Mutational analysis of a minibinder against an immunity protein 35 domain-containing protein

The target was an immunity protein 35 domain-containing protein, or possibly one domain of it.

Target sequence: MNVYEVAARLPDISVLRDRCRALAMLEAIVCPEWEFRYYSFDASWAPAKEMASMRDGSGDAYSIVFGPAGAFIRGFDHESPMSPVVVGGLWPGLVDTVPEVFQAHVDEPAFSFDGRLEATFVLWRQHHDDHWRTGTMELPPHAGHRESPDGAELLTILCDPGPNIYLAFAADYYEVALDTVAVSRLWTLHPLDGTTVTALNPDLTLADVRQDAEQTGYPVTHPRTIGQSDPLAGAT

Starting binder sequence: MTREDLERSARYKVYYFELAYEEYEETGDEDEFRRVLKGLKRDLKRLAKNFDSEEEFLEFMAEIAEEVLEE

Predicted starting complex, target first:
Amino acid sequence: MNVYEVAARLPDISVLRDRCRALAMLEAIVCPEWEFRYYSFDASWAPAKEMASMRDGSGDAYSIVFGPAGAFIRGFDHESPMSPVVVGGLWPGLVDTVPEVFQAHVDEPAFSFDGRLEATFVLWRQHHDDHWRTGTMELPPHAGHRESPDGAELLTILCDPGPNIYLAFAADYYEVALDTVAVSRLWTLHPLDGTTVTALNPDLTLADVRQDAEQTGYPVTHPRTIGQSDPLAGAT
Amino acid sequence: MTREDLERSARYKVYYFELAYEEYEETGDEDEFRRVLKGLKRDLKRLAKNFDSEEEFLEFMAEIAEEVLEE
Repeated sequence: MNVYEVAARLPDISVLRDRCRALAMLEAIVCPEWEFRYYSFDASWAPAKEMASMRDGSGDAYSIVFGPAGAFIRGFDHESPMSPVVVGGLWPGLVDTVPEVFQAHVDEPAFSFDGRLEATFVLWRQHHDDHWRTGTMELPPHAGHRESPDGAELLTILCDPGPNIYLAFAADYYEVALDTVAVSRLWTLHPLDGTTVTALNPDLTLADVRQDAEQTGYPVTHPRTIGQSDPLAGAT
Repeated sequence: MTREDLERSARYKVYYFELAYEEYEETGDEDEFRRVLKGLKRDLKRLAKNFDSEEEFLEFMAEIAEEVLEE
């Protein structure tokens, strides 16, 4: 898919945010070491702003900012013929039509390399819009390792209403066959409980990932009531 | 993918590995280097699917690496 096809298939801001949080919570459980996570989400990235991220470890990335005006997406495929390094600047039309309310993200140092936005695709949606927008561009002829020249296929996992792309990714990247029921529960933001955590990673308890759930804004079930004595709780 | 596409993608993997190794030598950041190796491993597994055998793929990668090292 190119960026125009992705813009047509991305869900609305609320659903996209939910999928980004589901991905980040799955990653926190499957890969407890944060530096090796492929997907992440920071619910406190900046005042009134949240950020979803992907870093593949081989030079590609995307970032999604959720804020008061809506959502802004930038992504970078380092092998793209549209890369700022290859072209000597941003691809013509990539950011020319970005609304002023999102201009701070175009200028964001965290999304920049060598003083310029590191991007081969950009999308945005204001809360009042009924569709995703992107730049008006002439895309180069496709001849590469991806289906399109812009690298927007990096967002395909977010276009899928189900978790099948994540299940295949985890089998490939983490070399684990995940419990499909547990993954599906997180994909729908079912409140996290200890049974689901342990089903995804037998080495973890709910307590081990509670801070990650807070960081991602993922809902957690209430703990058991402390005020009631369990006859078995004193046995140990 | 054409043969030219495969060669271009393989060169990117070799270049990125070399850059990551140089950065590791300068900084000692083993965790970042291991993260890059994990990402490259996945990318190489995907690239290898375009070949009839692991042996054919390894011979291909060896030729590309030799070309990159020769400048």

All structures and binding effects described here were predicted by computation, and none was measured.

Design 1 introduced D5S+R8E+K45P into the starting binder, the initial baseline, and ranked far lower. Binder D5 had rested against target G144, binder R8 had no steady partner, and binder K45 had formed a salt bridge and a backbone hydrogen bond with target D172. The mutant could not be placed reliably on the target. Proline cannot form that salt bridge and may have distorted helix 2, although its effect was not isolated.

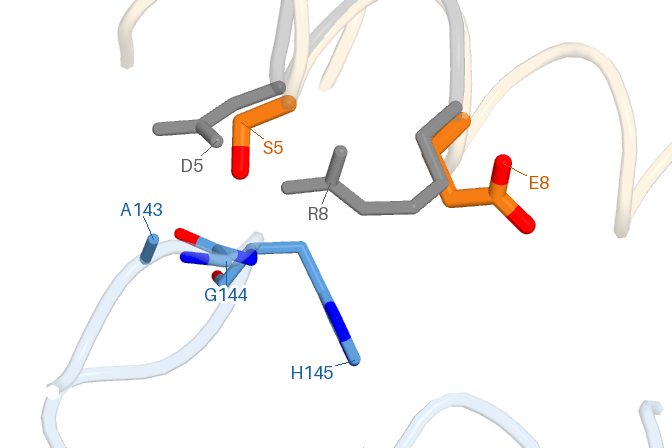
Binder mutations R8E and D5S, laid onto the baseline pose near target A143, G144 and H145, with old side chains gray, new ones orange and target residues blue. Here and below, any dashes link polar atoms that lie close in one sampled model; a bond that most other predictions lack is treated as absent in the text.

Design 2 carried D31K+R34V, and predicted binding was improved. Binder D31, in helix 2, had sat near the similarly negative target E35, whereas the lysine formed a salt bridge with target E33 and lay against target E35 and F36. Binder position 34 touched target F36 before and after. Exchanging repulsion for attraction plausibly helped, though the valine may also have contributed. Both mutations entered the baseline.

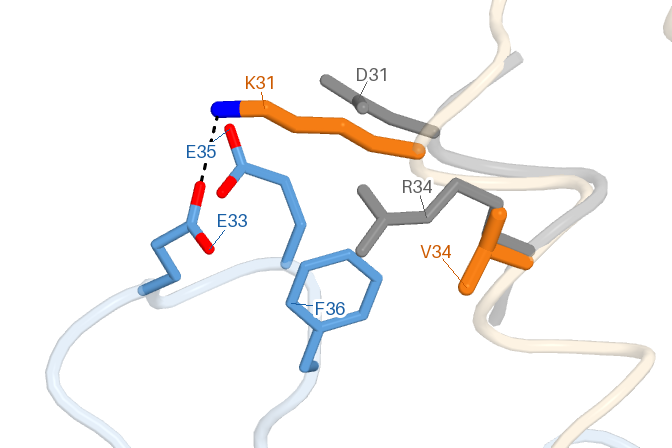
Binder mutations D31K and R34V beside target E33, E35 and F36.

In design 3, S9R+K13Y+R35H had a strongly negative predicted effect. Binder S9 and K13, in helix 1, had held target E79 through a hydrogen bond and a salt bridge, respectively, and binder R35 had contacted target F36 and R55. No dependable complex emerged. A weaker hold on target E79 was one possible cause.

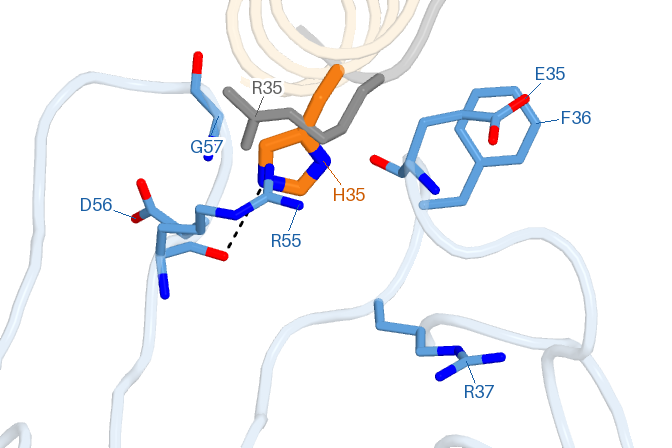
Binder mutation R35H with target F36, R37, R55 and their neighbors.

Design 4, K13R+R35H, ranked far below the baseline, and its binding mode was uncertain. Arginine retained the charge that binder K13 had offered target E79, and histidine should have eased the repulsion between binder R35 and target R55. Charge alone therefore did not explain the result.

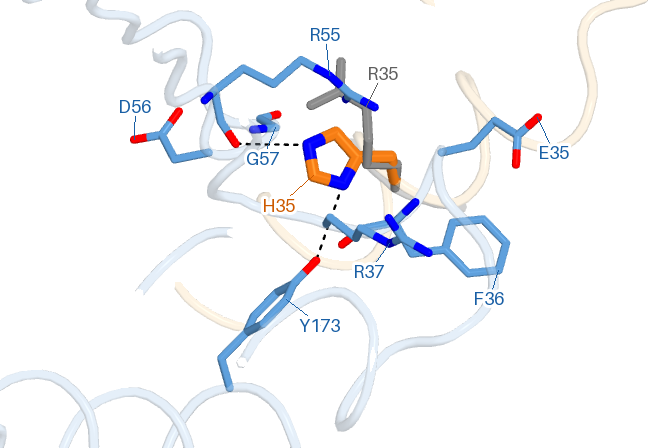
Binder mutation R35H near target F36, R55, G57 and Y173.

With R8F+Y12K+K31D, design 5 showed greatly reduced predicted binding. Binder R8 had only grazed target G144, but binder Y12 had lain against target E79 and binder K31 had paired with target E33. The new contacts could not be assigned. Losing the tyrosine ring and returning an acid to an acidic patch may both have been costly.

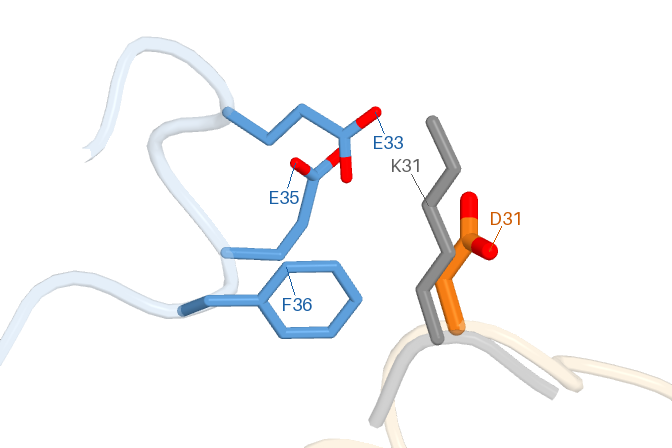
Binder mutation K31D beside target E33, E35 and F36.

Design 6 combined K31R+V36F+L40Y and ranked much lower, with no well-defined placement on the target. In the baseline, binder K31 had paired with target E33, while binder V36 had brushed target G57 and binder L40 had rested on target S58. Arginine preserved the charge, so crowding of this target loop by two aromatic rings was a plausible but unproven cause.

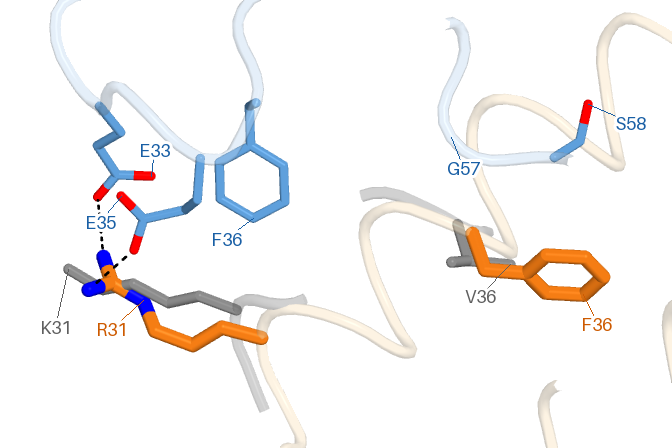
Binder mutations K31R and V36F with target E33, E35, F36, G57 and S58.

Design 7 carried S9Y alone, and the predicted effect was strongly negative. The serine had hydrogen-bonded to target E79, and with tyrosine no reliable complex was obtained. Both side chains bear a hydroxyl, which suggested that the site needed a short one. The longer arginine at this position may likewise have hurt design 3.

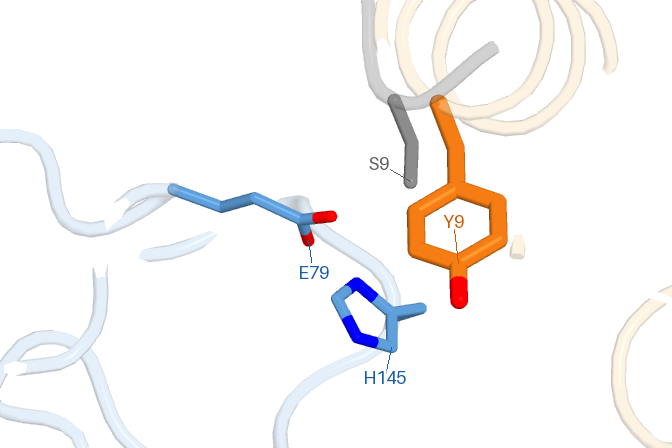
Binder mutation S9Y near target E79 and H145.

In design 8, Y16H+V36I+K45D sharply reduced predicted binding. Binder Y16 had covered target S58 and G59, binder V36 had lightly touched target G57, and binder K45 had formed a salt bridge with target D172. The mutant's orientation was unresolved, but an aspartate facing target D172 would be expected to turn attraction into repulsion. The separate contributions remained unknown.

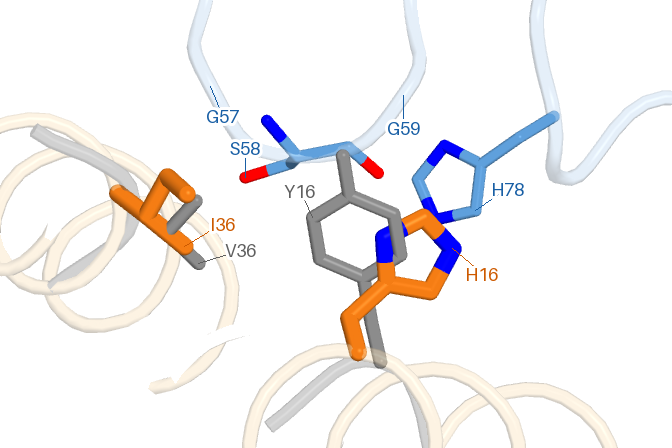
Binder mutations Y16H and V36I with target G57, S58, G59 and H78.

Design 9, V36F, ranked far lower. Whereas valine had skimmed target G57, phenylalanine pressed against target S58. Binder Y16 left target S58 and G59 for target H78, and binder L40 also lost target S58. A new hydrogen bond from binder R35 to the backbone of target E35 did not compensate. The ring appeared to displace its neighbors from the loop, and could have done so in design 6 too.

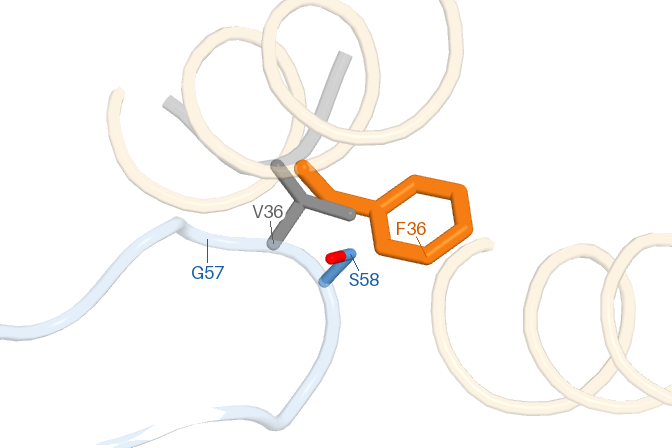
Binder mutation V36F beside target G57 and S58.

In design 10, R8Y had a positive predicted effect. Arginine had scarcely reached target G144, whereas tyrosine lay against target E79, A143 and G144 and hydrogen-bonded to the backbone of target E79. Binder S9 gained hydrogen bonds to target H145 and binder K45 a salt bridge with target E175, although binder K31 lost contact with target F36. The rigid ring and its hydroxyl probably helped by spanning two target loops. R8Y was carried forward.

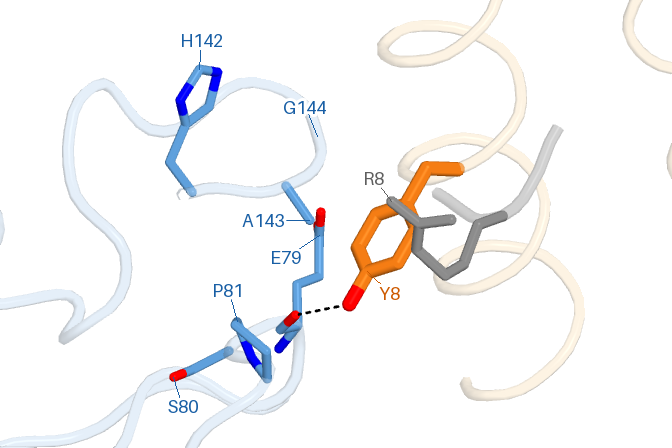
Binder mutation R8Y among target E79, S80, P81, H142, A143 and G144.

Design 11 introduced S9Q+K45M, and predicted binding was greatly reduced. Binder S9 had hydrogen-bonded to target E79 and H145, and binder K45 had paired with target D172 and E175. The mutant had no trustworthy bound structure. Glutamine may have been too long for the serine's site, and methionine offered the acids no charge, so either could have been responsible.

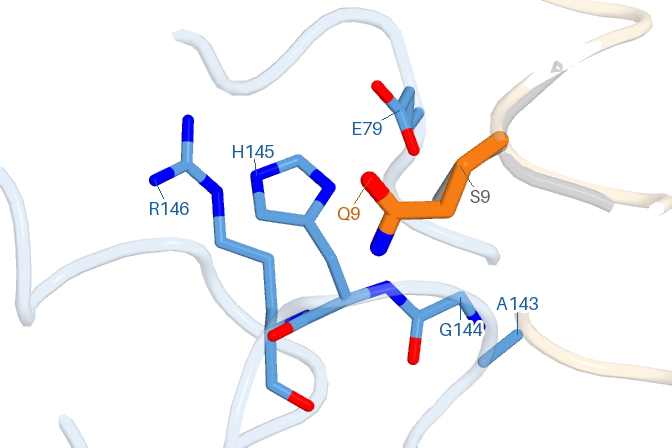
Binder mutation S9Q, laid onto the baseline pose near target E79, G144, H145 and R146.

Design 12, Y12R+G39S, ranked far below the baseline and could not be positioned with confidence. Binder Y12 had leaned on target H78 and E79, and binder G39 had made glancing contact with target D56, G57, S58 and Y173. Even serine may have been too large where glycine allowed a close approach, but the loss of the ring, shared with design 5, was also a candidate.

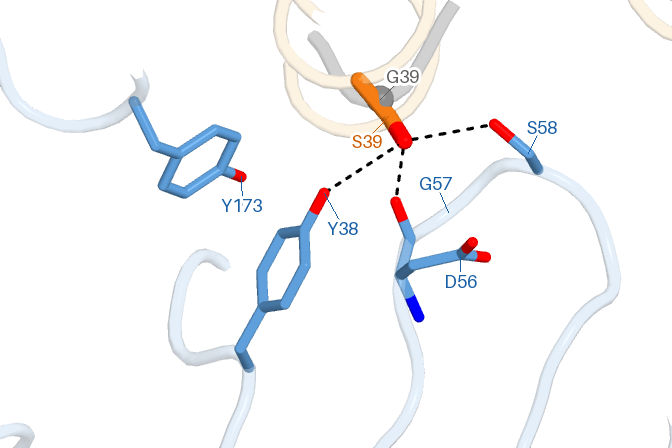
Binder mutation G39S with target Y38, D56, G57, S58 and Y173.

For Y16W+R35K+D43Y, design 13, the predicted effect was strongly negative. Binder Y16 had contacted target S58 and G59, and binder R35 had contacted target F36 and R55. Binder D43 had hydrogen-bonded to target S58, despite lying near the acidic target D56. No clear binding mode remained. Extra bulk at this loop, or loss of the hydrogen bond, may have outweighed any relief of repulsion.

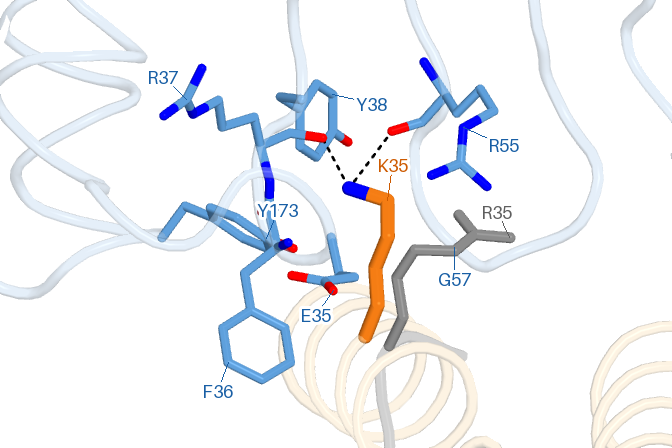
Binder mutation R35K near target F36, R37, Y38 and R55.

Design 14 combined R35F+R42Y+E63K and ranked higher. Phenylalanine at binder position 35 kept the contacts with target F36 and R55, removed the repulsion from the latter, and also reached target R37, D56 and G57. Tyrosine at binder position 42 gave up a hydrogen bond to target Y38 and a salt bridge with target D172, but lay against target F169, D172 and Y173. Binder position 63, in helix 3, had no steady partner either way, and binder K31 regained target F36. Aromatic packing probably suited these ring-rich patches, although no single mutation could be credited. All three joined the baseline.

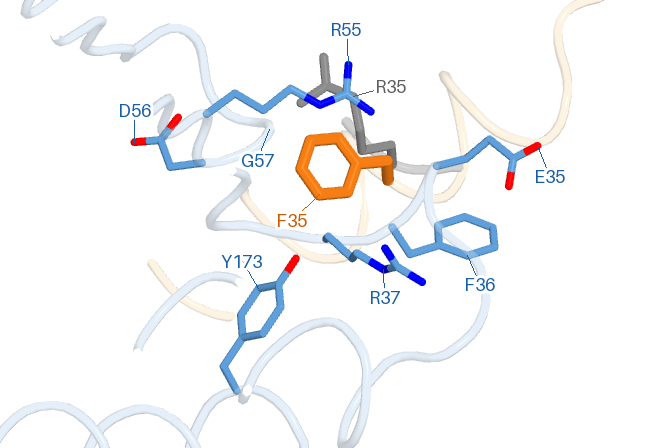
Binder mutation R35F with target F36, R37, R55, D56 and G57.

In design 15, F35N+V36L+L40I greatly reduced predicted binding. Of the phenylalanine's partners, asparagine retained only target F36. Binder L36 pressed more closely on target G57 than valine had, while binder I40 nearly lost target S58. New contacts of binder K13 and Y16 with target H78, and of binder K38 with target F36, did not make up the difference. Loss of the ring and an altered fit along the loop were both likely contributors.

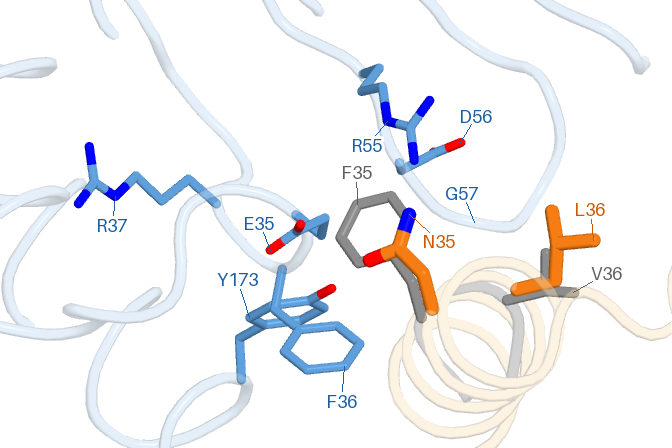
Binder mutations F35N and V36L near target F36, R37, R55 and G57.

Design 16 carried K41H and left predicted binding essentially unchanged. The lysine had formed a salt bridge with target E175, whereas histidine made no lasting contact. That ion pair apparently added little, as is common for charges exposed to water. The mutation was not retained.

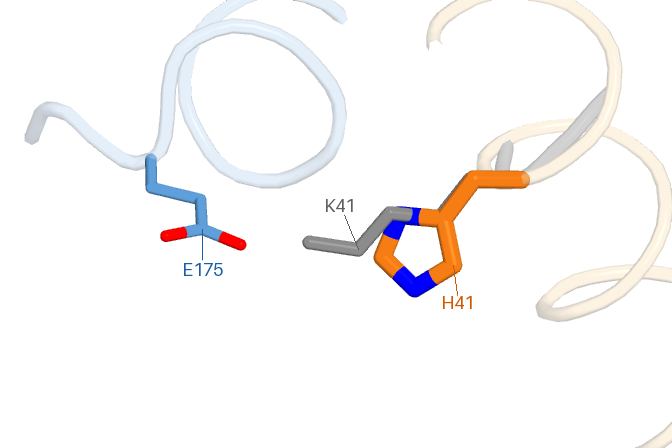
Binder mutation K41H and target E175.

Design 17, Y8L+K31L+F35H, ranked lower. Binder L8 kept only a faint contact with target G144, and binder S9 lost its hydrogen bond to the backbone of target H145. Binder L31 still touched target E35 and F36 but lacked the lysine's salt bridges with target E33 and E35. Binder H35 gained a hydrogen bond to the backbone of target G57 while losing target R37 and D56, and binder K38 gained contact with target F36. Together, the losses seemed to outweigh the gains.

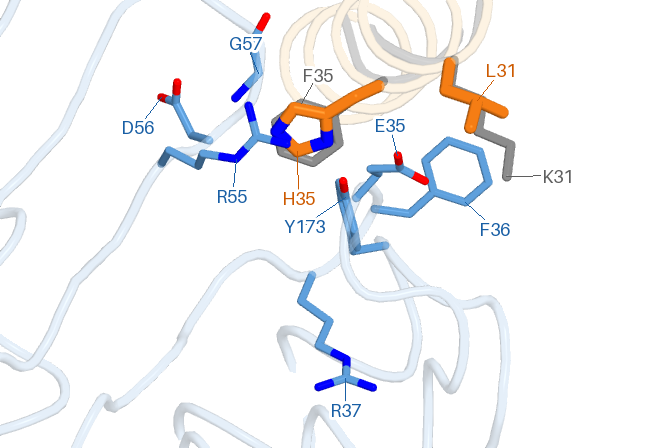
Binder mutations F35H and K31L with target E35, F36, R55 and G57.

The best design overall was design 14, which differed from the starting binder by R8Y+D31K+R34V+R35F+R42Y+E63K. It ranked far higher than the start, and its interface was predicted with confidence.

Final binder sequence: MTREDLEYSARYKVYYFELAYEEYEETGDEKEFVFVLKGLKYDLKRLAKNFDSEEEFLEFMAKIAEEVLEE

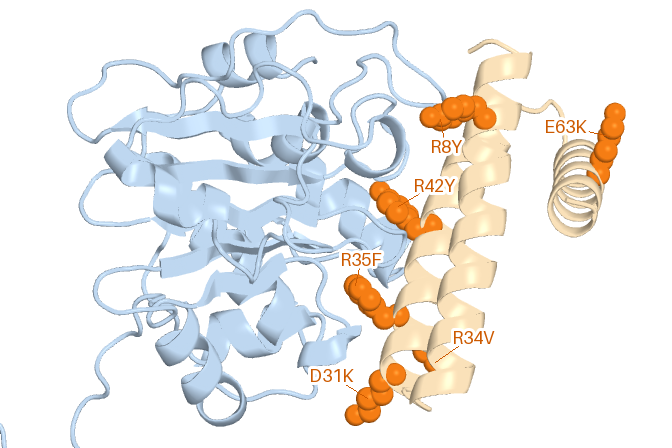
The final complex, with the target pale blue, the binder pale orange and side chains that differ from the start shown as orange spheres.

On binder helix 1, the predictions favored tyrosine at position 8, the only improvement traced to a single mutation, together with a small hydrogen-bonding S9, an aromatic Y12 and a positive K13, all gathered around target E79. On helix 2, where the evidence came mostly from combined mutations, they favored lysine at 31 facing target E33 and E35, valine at 34 and phenylalanine at 35 against target F36, tyrosine at 42 against target F169 and Y173, and lysine at 45 beside target D172. The charge at binder position 41 appeared dispensable.

Along the target loop from D56 to G59, the predictions favored keeping binder Y16, V36, G39, L40 and D43. They most clearly disfavored large rings at binder positions 9 and 36 and, less conclusively, acidic side chains at 31 or 45, polar replacements at 35 and proline within helix 2.